Designing a minibinder against a PqqD family protein

The target is a PqqD family protein from Algihabitans albus.

Target sequence: MKGRPRYVRNPEVVLTTVGGQFVLVLEAGARSYSLDPIASGIWRLLETPACSAEIFEALADAFPDEPPDQIAEDSAAVLGDLMAAGLVREA

Starting binder: MRRSFRRGGFESPEAQLAFAVAAYVLLTGGSVEEAIARFRELRPELSEEEARDFIAFQAEVVRKLFEARPEARERFARAAEEIVREAAERARRR

The predicted pose of the binder on its target:
């Protein structure tokens, strides 16, 4: 049983796709966020609430040529950035 | 090597400014060409091709946003205007 926080998408975010790239827009701020592959992967995974360990494992599976330490570092940083921007919240 | 995101934005400051310029100009009845011109005034160090590429991408974002959220148009335009005004003040100080 996990007691760790689960993360969810902010339901106020509008998702668009431009040039094959996910772009998230927050209604309140006139701000857009084009997502790189790690951020896009995290965003897709959060269609269902997930904890950081689940996010890491899924990304490691999706990017098998990347060193696991790099995946862990980048996913944690990207998750933090998504939360700081208000795009993702703790459940 | 790190390709991680910047704080508060997942794109360069140029991309964020371009979105605000495109949103303000297009949502208040202006054209893509006017948005490009305005963006170049704020960032004169960018080439015409760079400025056009930034604005073209963000104009499509704005178009899709307006289609998705037409009721938010005025709020987006006001927020974008503030960002553009602040950028214009910073540009004058250089």
């Amino acid at each position: 049983m996990k007691g760790r926080p689960r993360y969810v998408r902010n339901p106020e975010v509008v998702l668009t796709t431009v040039g094959g790239q996910f772009v998230l827009v927050l209604e309140a701020g006139a701000r857009s966020y084009s997502l790189d592959p790690i951020a896009s992967g995290i965003w897709r995974l959060l269609e269902t609430p997930a904890c950081s360990a689940e996010i890491f494992e899924a990304l490691a599976d999706a990017f098998p040529d990347e060193p696991p330490d790099q995946i862990a570092e980048d996913s944690a940083a990207v998750l933090g950035d998504l939360m700081a921007a208000g795009l993702v919240r703790e459940a | 090597m790190r390709r991680s995101f910047r704080r508060g934005g997942f794109e360069s400051p140029e991309a964020q400014l371009a979105f605000a310029v495109a949103a303000y100009v297009l949502l208040t009845g202006g054209s893509v060409e006017e948005a490009i011109a305005r963006f170049r005034e704020l960032r004169p160090e960018l080439s015409e091709e760079e400025a056009r590429d930034f604005i073209a991408f963000q104009a499509e974002v704005v178009r899709k946003l307006f289609e998705a959220r037409p009721e938010a148009r005025e709020r987006f335009a006001r927020a974008a205007e503030e960002i553009v005004r602040e950028a214009a003040e910073r540009a004058r100080r250089r």

Every structure and outcome here is computed, with a prediction model rather than an assay deciding each verdict.

Candidate 1. When it comes to swapping the binder's glycine 8 to isoleucine, predicted binding stays about level with the parent, the best design so far. This loop glycine makes no steady contact, whereas Ile8 packs against target Leu35, Ala39, Asp81 and Leu82. The binder's Arg6 also gains target Asp36, but its Phe10 lets go of Leu35, Leu82 and Leu87. Two hydrophobic side chains seem to compete for one patch, and Gly8 stays.

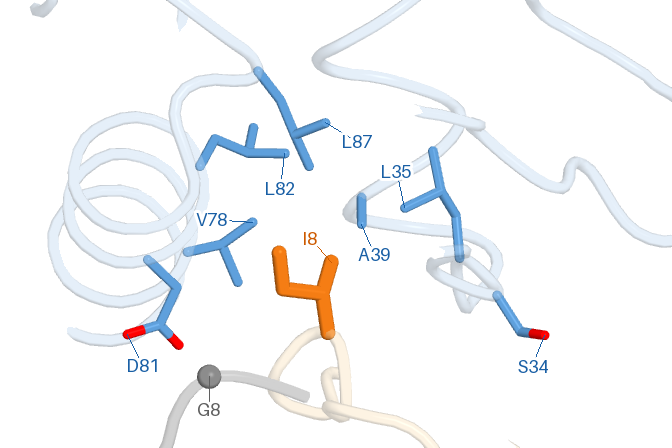
Glycine 8 to isoleucine near target Leu35, Ala39, Asp81 and Leu82, with the old side chain gray, the new one orange and target residues blue. Throughout, dashed lines are the polar contacts of just the one model drawn; the text counts only contacts that most of the models share.

Candidate 2. For lysine 64 to arginine, in the binder's third helix, predicted affinity is flat. Both residues hydrogen bond to the backbone of target Thr17. Arginine adds packing against Thr16 and Thr17, while binder Phe10 loses target Leu35. Either long, basic side chain appears to serve, and the parent keeps its lysine.

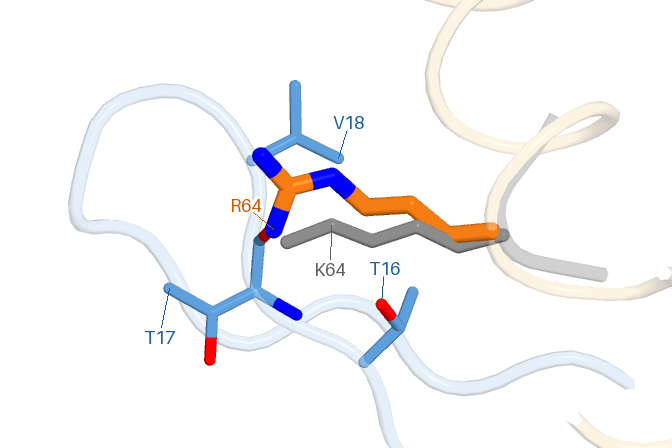
Lysine 64 to arginine, with target Thr16, Thr17 and Val18.

Candidate 3. Per the model, swapping glutamate 60 to tryptophan moves binding downward. In the parent, this third-helix glutamate rests against Val18 on a target strand. A larger hydrophobic group might seem a good partner for valine, but the model cannot place the candidate reliably. The rigid ring may be too bulky here, and Glu60 is retained.

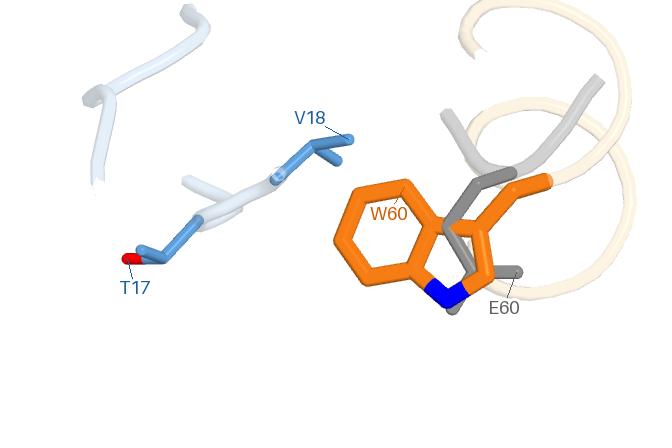
Glutamate 60 to tryptophan, laid onto the parent's pose, with target Thr17 and Val18.

Candidate 4. The variant with glutamate 11 to arginine and alanine 91 to leucine is a stronger predicted binder than the parent. In the binder's loop, Glu11 only grazes target Tyr33, whereas Arg11 forms a salt bridge with Asp81 on a target helix. Position 91, in the fourth helix, has no steady contact either way. Reversing the charge near an aspartate is the likelier explanation, though neither swap is tested alone. Both enter the new parent.

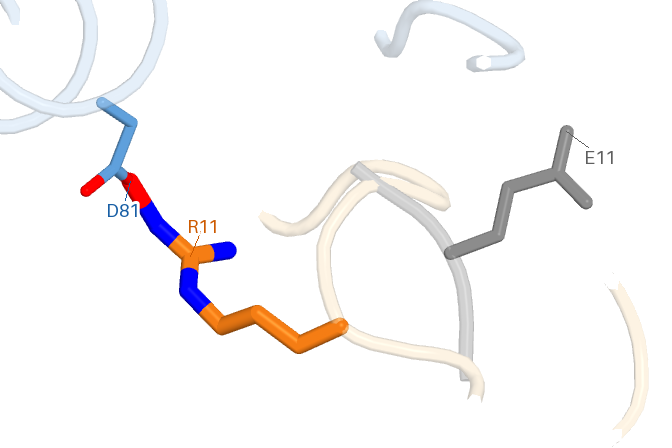
Glutamate 11 to arginine, with target Asp81.

Candidate 5. Following arginine 69 to glutamine, predicted binding is reduced. From a binder loop, Arg69 lies against target Val14 and forms a salt bridge with Glu27. Glutamine is shorter and neutral, so it cannot supply that charge pairing, which plausibly explains why no dependable binding mode emerges. Arg69 stays.

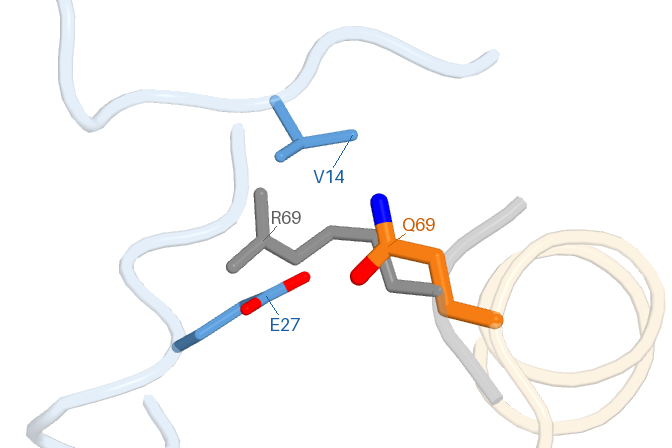
Arginine 69 to glutamine, with target Val14 and Glu27.

Candidate 6. With arginine 6 to glutamine, arginine 11 to isoleucine, glutamine 58 to glycine and alanine 80 to leucine, modelled binding gets far worse. The parent's Arg6 and Ala80 merely brush target Asp36 and Ala30, respectively. More substantial are Arg11's salt bridge to target Asp81 and Gln58's hydrogen bond to target Ser32, which the replacement side chains cannot make. The candidate's placement is uncertain and the blame cannot be divided. All four swaps are dropped.

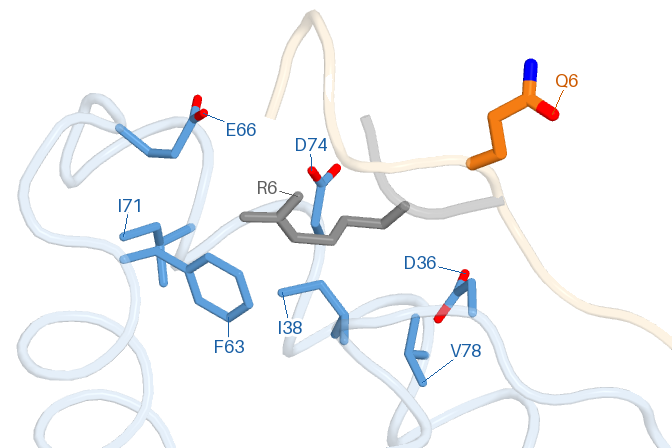
Arginine 6 to glutamine, with target residues including Asp36, Ile38, Phe63 and Asp74.

Candidate 7. For phenylalanine 10 to valine together with arginine 69 to isoleucine, predicted affinity is sharply down, with no reliable pose. The parent's Phe10 reaches from its loop to target Tyr33, Leu35, Asp81, Leu82 and Leu87, a mostly hydrophobic patch that valine is probably too small to span. Isoleucine at 69 also gives up the charge that pairs with target Glu27. Either loss could matter, and neither swap is kept.

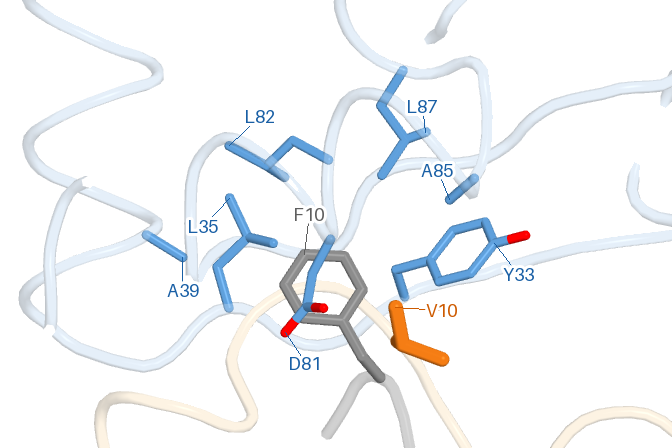
Phenylalanine 10 to valine, with target residues including Tyr33, Leu35, Leu82 and Leu87.

Candidate 8. Per the model, glutamine 58 to isoleucine combined with arginine 75 to leucine moves binding steeply downward. In the parent, Gln58 hydrogen bonds to target Ser32, and Arg75, in the fourth helix, forms a second salt bridge to target Glu27. The model finds no convincing complex, perhaps because hydrocarbon side chains leave those polar groups unsatisfied. The parent stands.

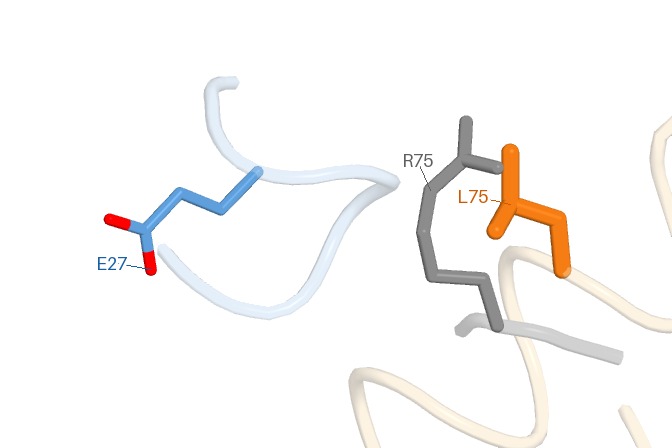
Arginine 75 to leucine, with target Glu27.

Candidate 9. The glutamine 58 to lysine variant, set against the parent, is predicted to be a far stronger binder. Both residues hydrogen bond from the third helix to target Ser32. Elsewhere, binder Gln16 gains packing on target Tyr33, while binder Phe5 and Phe76 lose target Phe63 and Val25, respectively. Lysine's flexible, charged tip may be a better donor to the serine, but the contacts do not explain so large a gain. This becomes the parent.

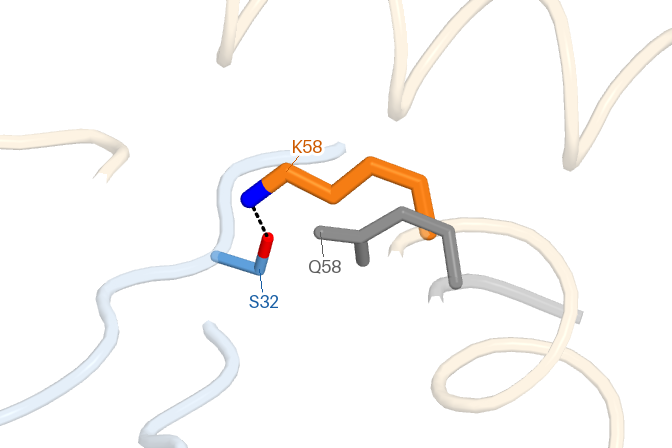
Glutamine 58 to lysine, with target Ser32.

Candidate 10. Following methionine 1 to asparagine and arginine 2 to phenylalanine, predicted binding is essentially unaltered. The original residues only skim the target, Met1 near Gln70 and Glu73, and Arg2 near Gln70, Asp74 and Asp81. Their replacements make no steady contact. The tip of the chain seems to contribute little, and the swaps are not adopted.

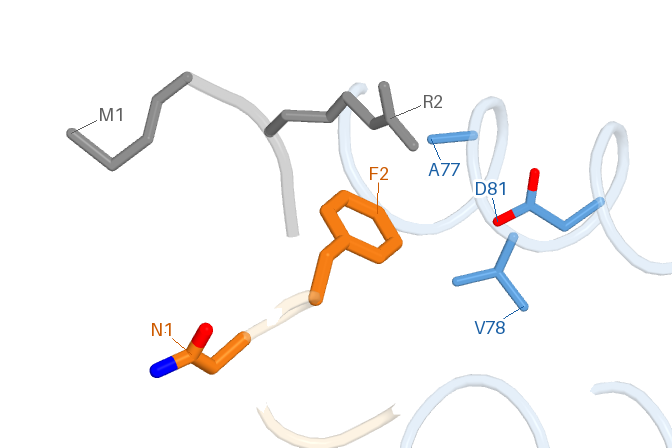
Methionine 1 to asparagine and arginine 2 to phenylalanine, with target Ala77, Val78 and Asp81.

Candidate 11. When it comes to glutamine 16 to valine, in the binder's first helix, predicted binding gets far worse. Gln16 packs against target Arg31 and Tyr33 and hydrogen bonds to the backbone of Ser32 between them. Valine has neither the reach nor the amide to engage this strand in the same way, a likely reason the model settles on no trustworthy pose. Gln16 stays.

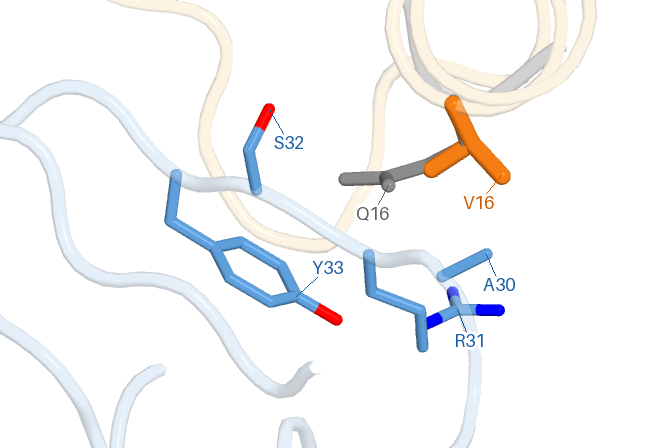
Glutamine 16 to valine, laid onto the parent's pose, with target Ala30, Arg31, Ser32 and Tyr33.

Candidate 12. For glycine 9 to threonine, predicted affinity is down. Gly9 has only slight contact with target Ser32 and Tyr33, and threonine makes no steady contact. However, neighboring Gly8 loses its backbone-to-backbone hydrogen bond with target Ser34, and binder Gln16 loses target Arg31. Glycine probably permits a loop shape that a branched residue resists, and it is retained.

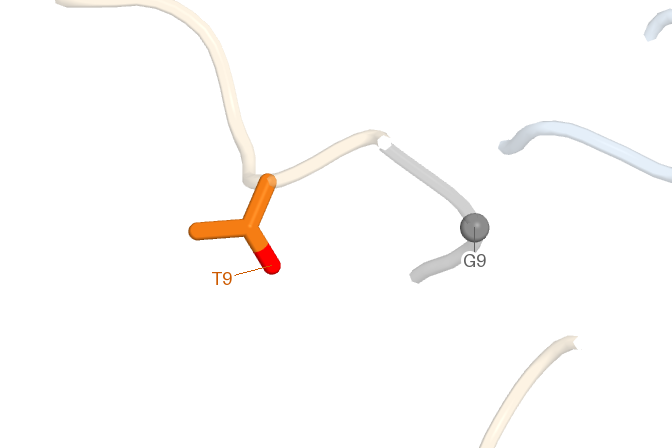
Glycine 9 to threonine, with no target residue close enough to be drawn.

Candidate 13. Per the model, glutamine 16 to arginine with arginine 69 to asparagine sends binding far downward, leaving the pose uncertain. Arg16 would bring a positive charge beside target Arg31, where glutamine packs and bonds to the neighboring backbone. Asn69 cannot form the salt bridge to target Glu27. Both positions have already proved sensitive alone, so both may contribute. The parent is unchanged.

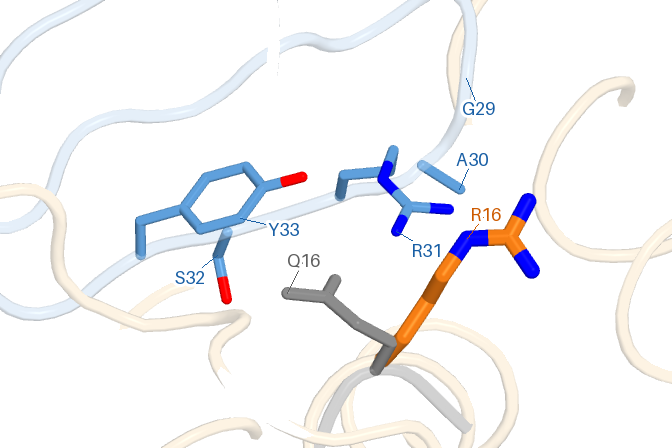
Glutamine 16 to arginine, laid onto the parent's pose, with target Gly29 through Tyr33.

Candidate 14. The phenylalanine 10 to leucine variant is a weaker predicted binder than the parent. Leu10 still meets target Tyr33, Asp81 and Leu82 but misses Leu35 and Leu87. Binder Gln16 also loses target Arg31, and new packing by binder Arg11 on target Asp81 and binder Phe76 on target Val25 does not compensate. The patch appears to need the ring's breadth as well as its hydrophobicity, so Phe10 stays.

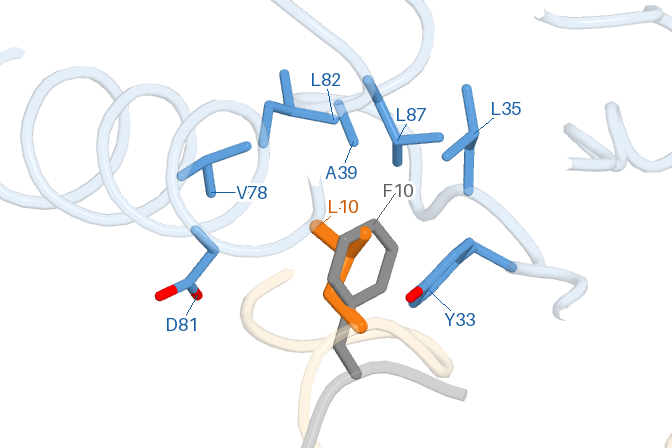
Phenylalanine 10 to leucine, with target residues including Tyr33, Leu35, Asp81, Leu82 and Leu87.

Candidate 15. Following phenylalanine 76 to leucine, in the fourth helix, predicted binding is enhanced. Leucine packs against target Glu27 and Ala30 just as phenylalanine does, while binder Lys64 loses its hydrogen bond to the backbone of target Thr17. The smaller side chain may sit more comfortably, although the contacts give no clear reason for the gain. Leu76 is carried forward.

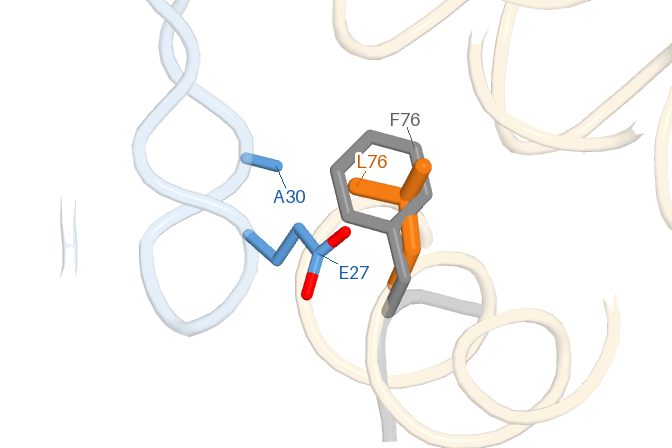
Phenylalanine 76 to leucine, with target Glu27 and Ala30.

Candidate 16. With glutamine 16 to tyrosine and phenylalanine 19 to asparagine, both in the first helix, modelled binding gets far worse. Tyr16 hydrogen bonds to target Glu27 and packs on Ala30 and Arg31, abandoning Ser32 and Tyr33. Phe19 covers target Val25, Ala30, Arg31 and Ser32, but Asn19 scarcely reaches Ala30. The binder shifts: its Gly8 loses target Ser34 and its Phe10 loses target Leu35 and Asp81. New contacts, including a salt bridge from binder Arg7 to Asp81, apparently cannot replace the original fit. Both swaps are discarded.

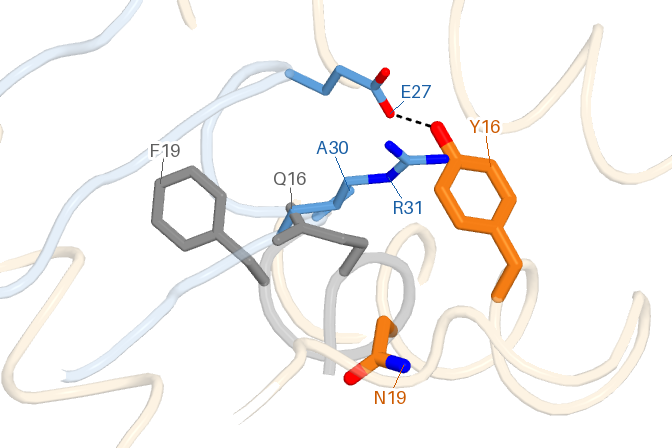
Glutamine 16 to tyrosine and phenylalanine 19 to asparagine, with target Glu27, Ala30 and Arg31.

Candidate 17. For isoleucine 55 to valine, phenylalanine 66 to methionine, alanine 68 to glutamine and alanine 77 to arginine, predicted affinity is up. None of these helical positions steadily touches the target beforehand, and only Gln68 does afterward, hydrogen bonding to target Thr16 and the backbone of Leu15. Binder Arg75 gains a salt bridge to target Glu12, and binder Ala79 packs on target Ala30. Gln68 is a plausible contributor, since an amide suits a strand's polar groups, but its effect is not isolated. All four swaps are kept.

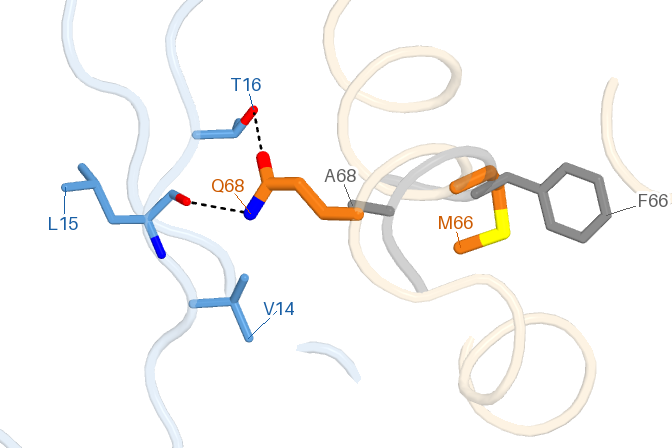
Alanine 68 to glutamine and phenylalanine 66 to methionine, with target Val14, Leu15 and Thr16.

Candidate 17 is the best design overall, with a confidently modelled interface and far better predicted binding than the start.

Final binder: MRRSFRRGGFRSPEAQLAFAVAAYVLLTGGSVEEAIARFRELRPELSEEEARDFVAFKAEVVRKLMEQRPEARERLRRAAEEIVREAAERLRRR

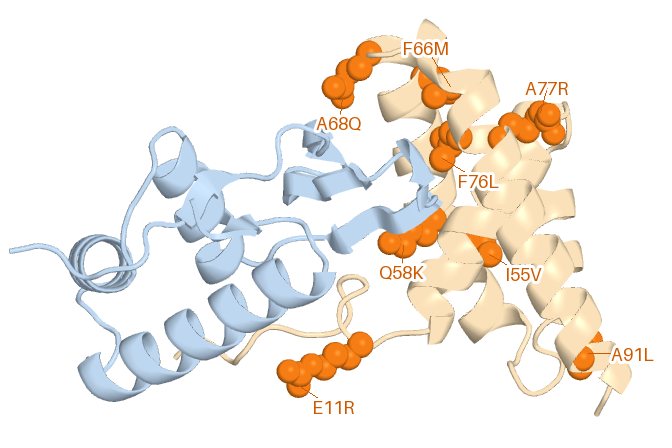
The whole final complex, with the target pale blue, the binder pale orange and side chains that differ from the start as orange spheres.

The predictions favor a broad aromatic ring at binder position 10, covering target Tyr33, Leu35, Leu82 and Leu87, and a flexible Gly9 beside Gly8's backbone bond to target Ser34. Along the target strand around Ser32, they favor the binder's glutamine at 16 and lysine at 58. Leucine is preferred to phenylalanine at 76, and Glu60 to tryptophan. Binder Phe19, Phe57, Val61 and Leu65 supply further hydrophobic packing on the target's strands, though none is varied alone.

The model also favors positive charge facing the target's acids, most clearly binder Arg69 at target Glu27. Binder Arg11 at target Asp81, Arg75 at target Glu12 and Gln68 at target Leu15 and Thr16 are supported only by combined swaps. The predictions argue against shrinking Phe10, branching position 9, or trading the interface's hydrogen bonds and salt bridges for hydrophobic side chains.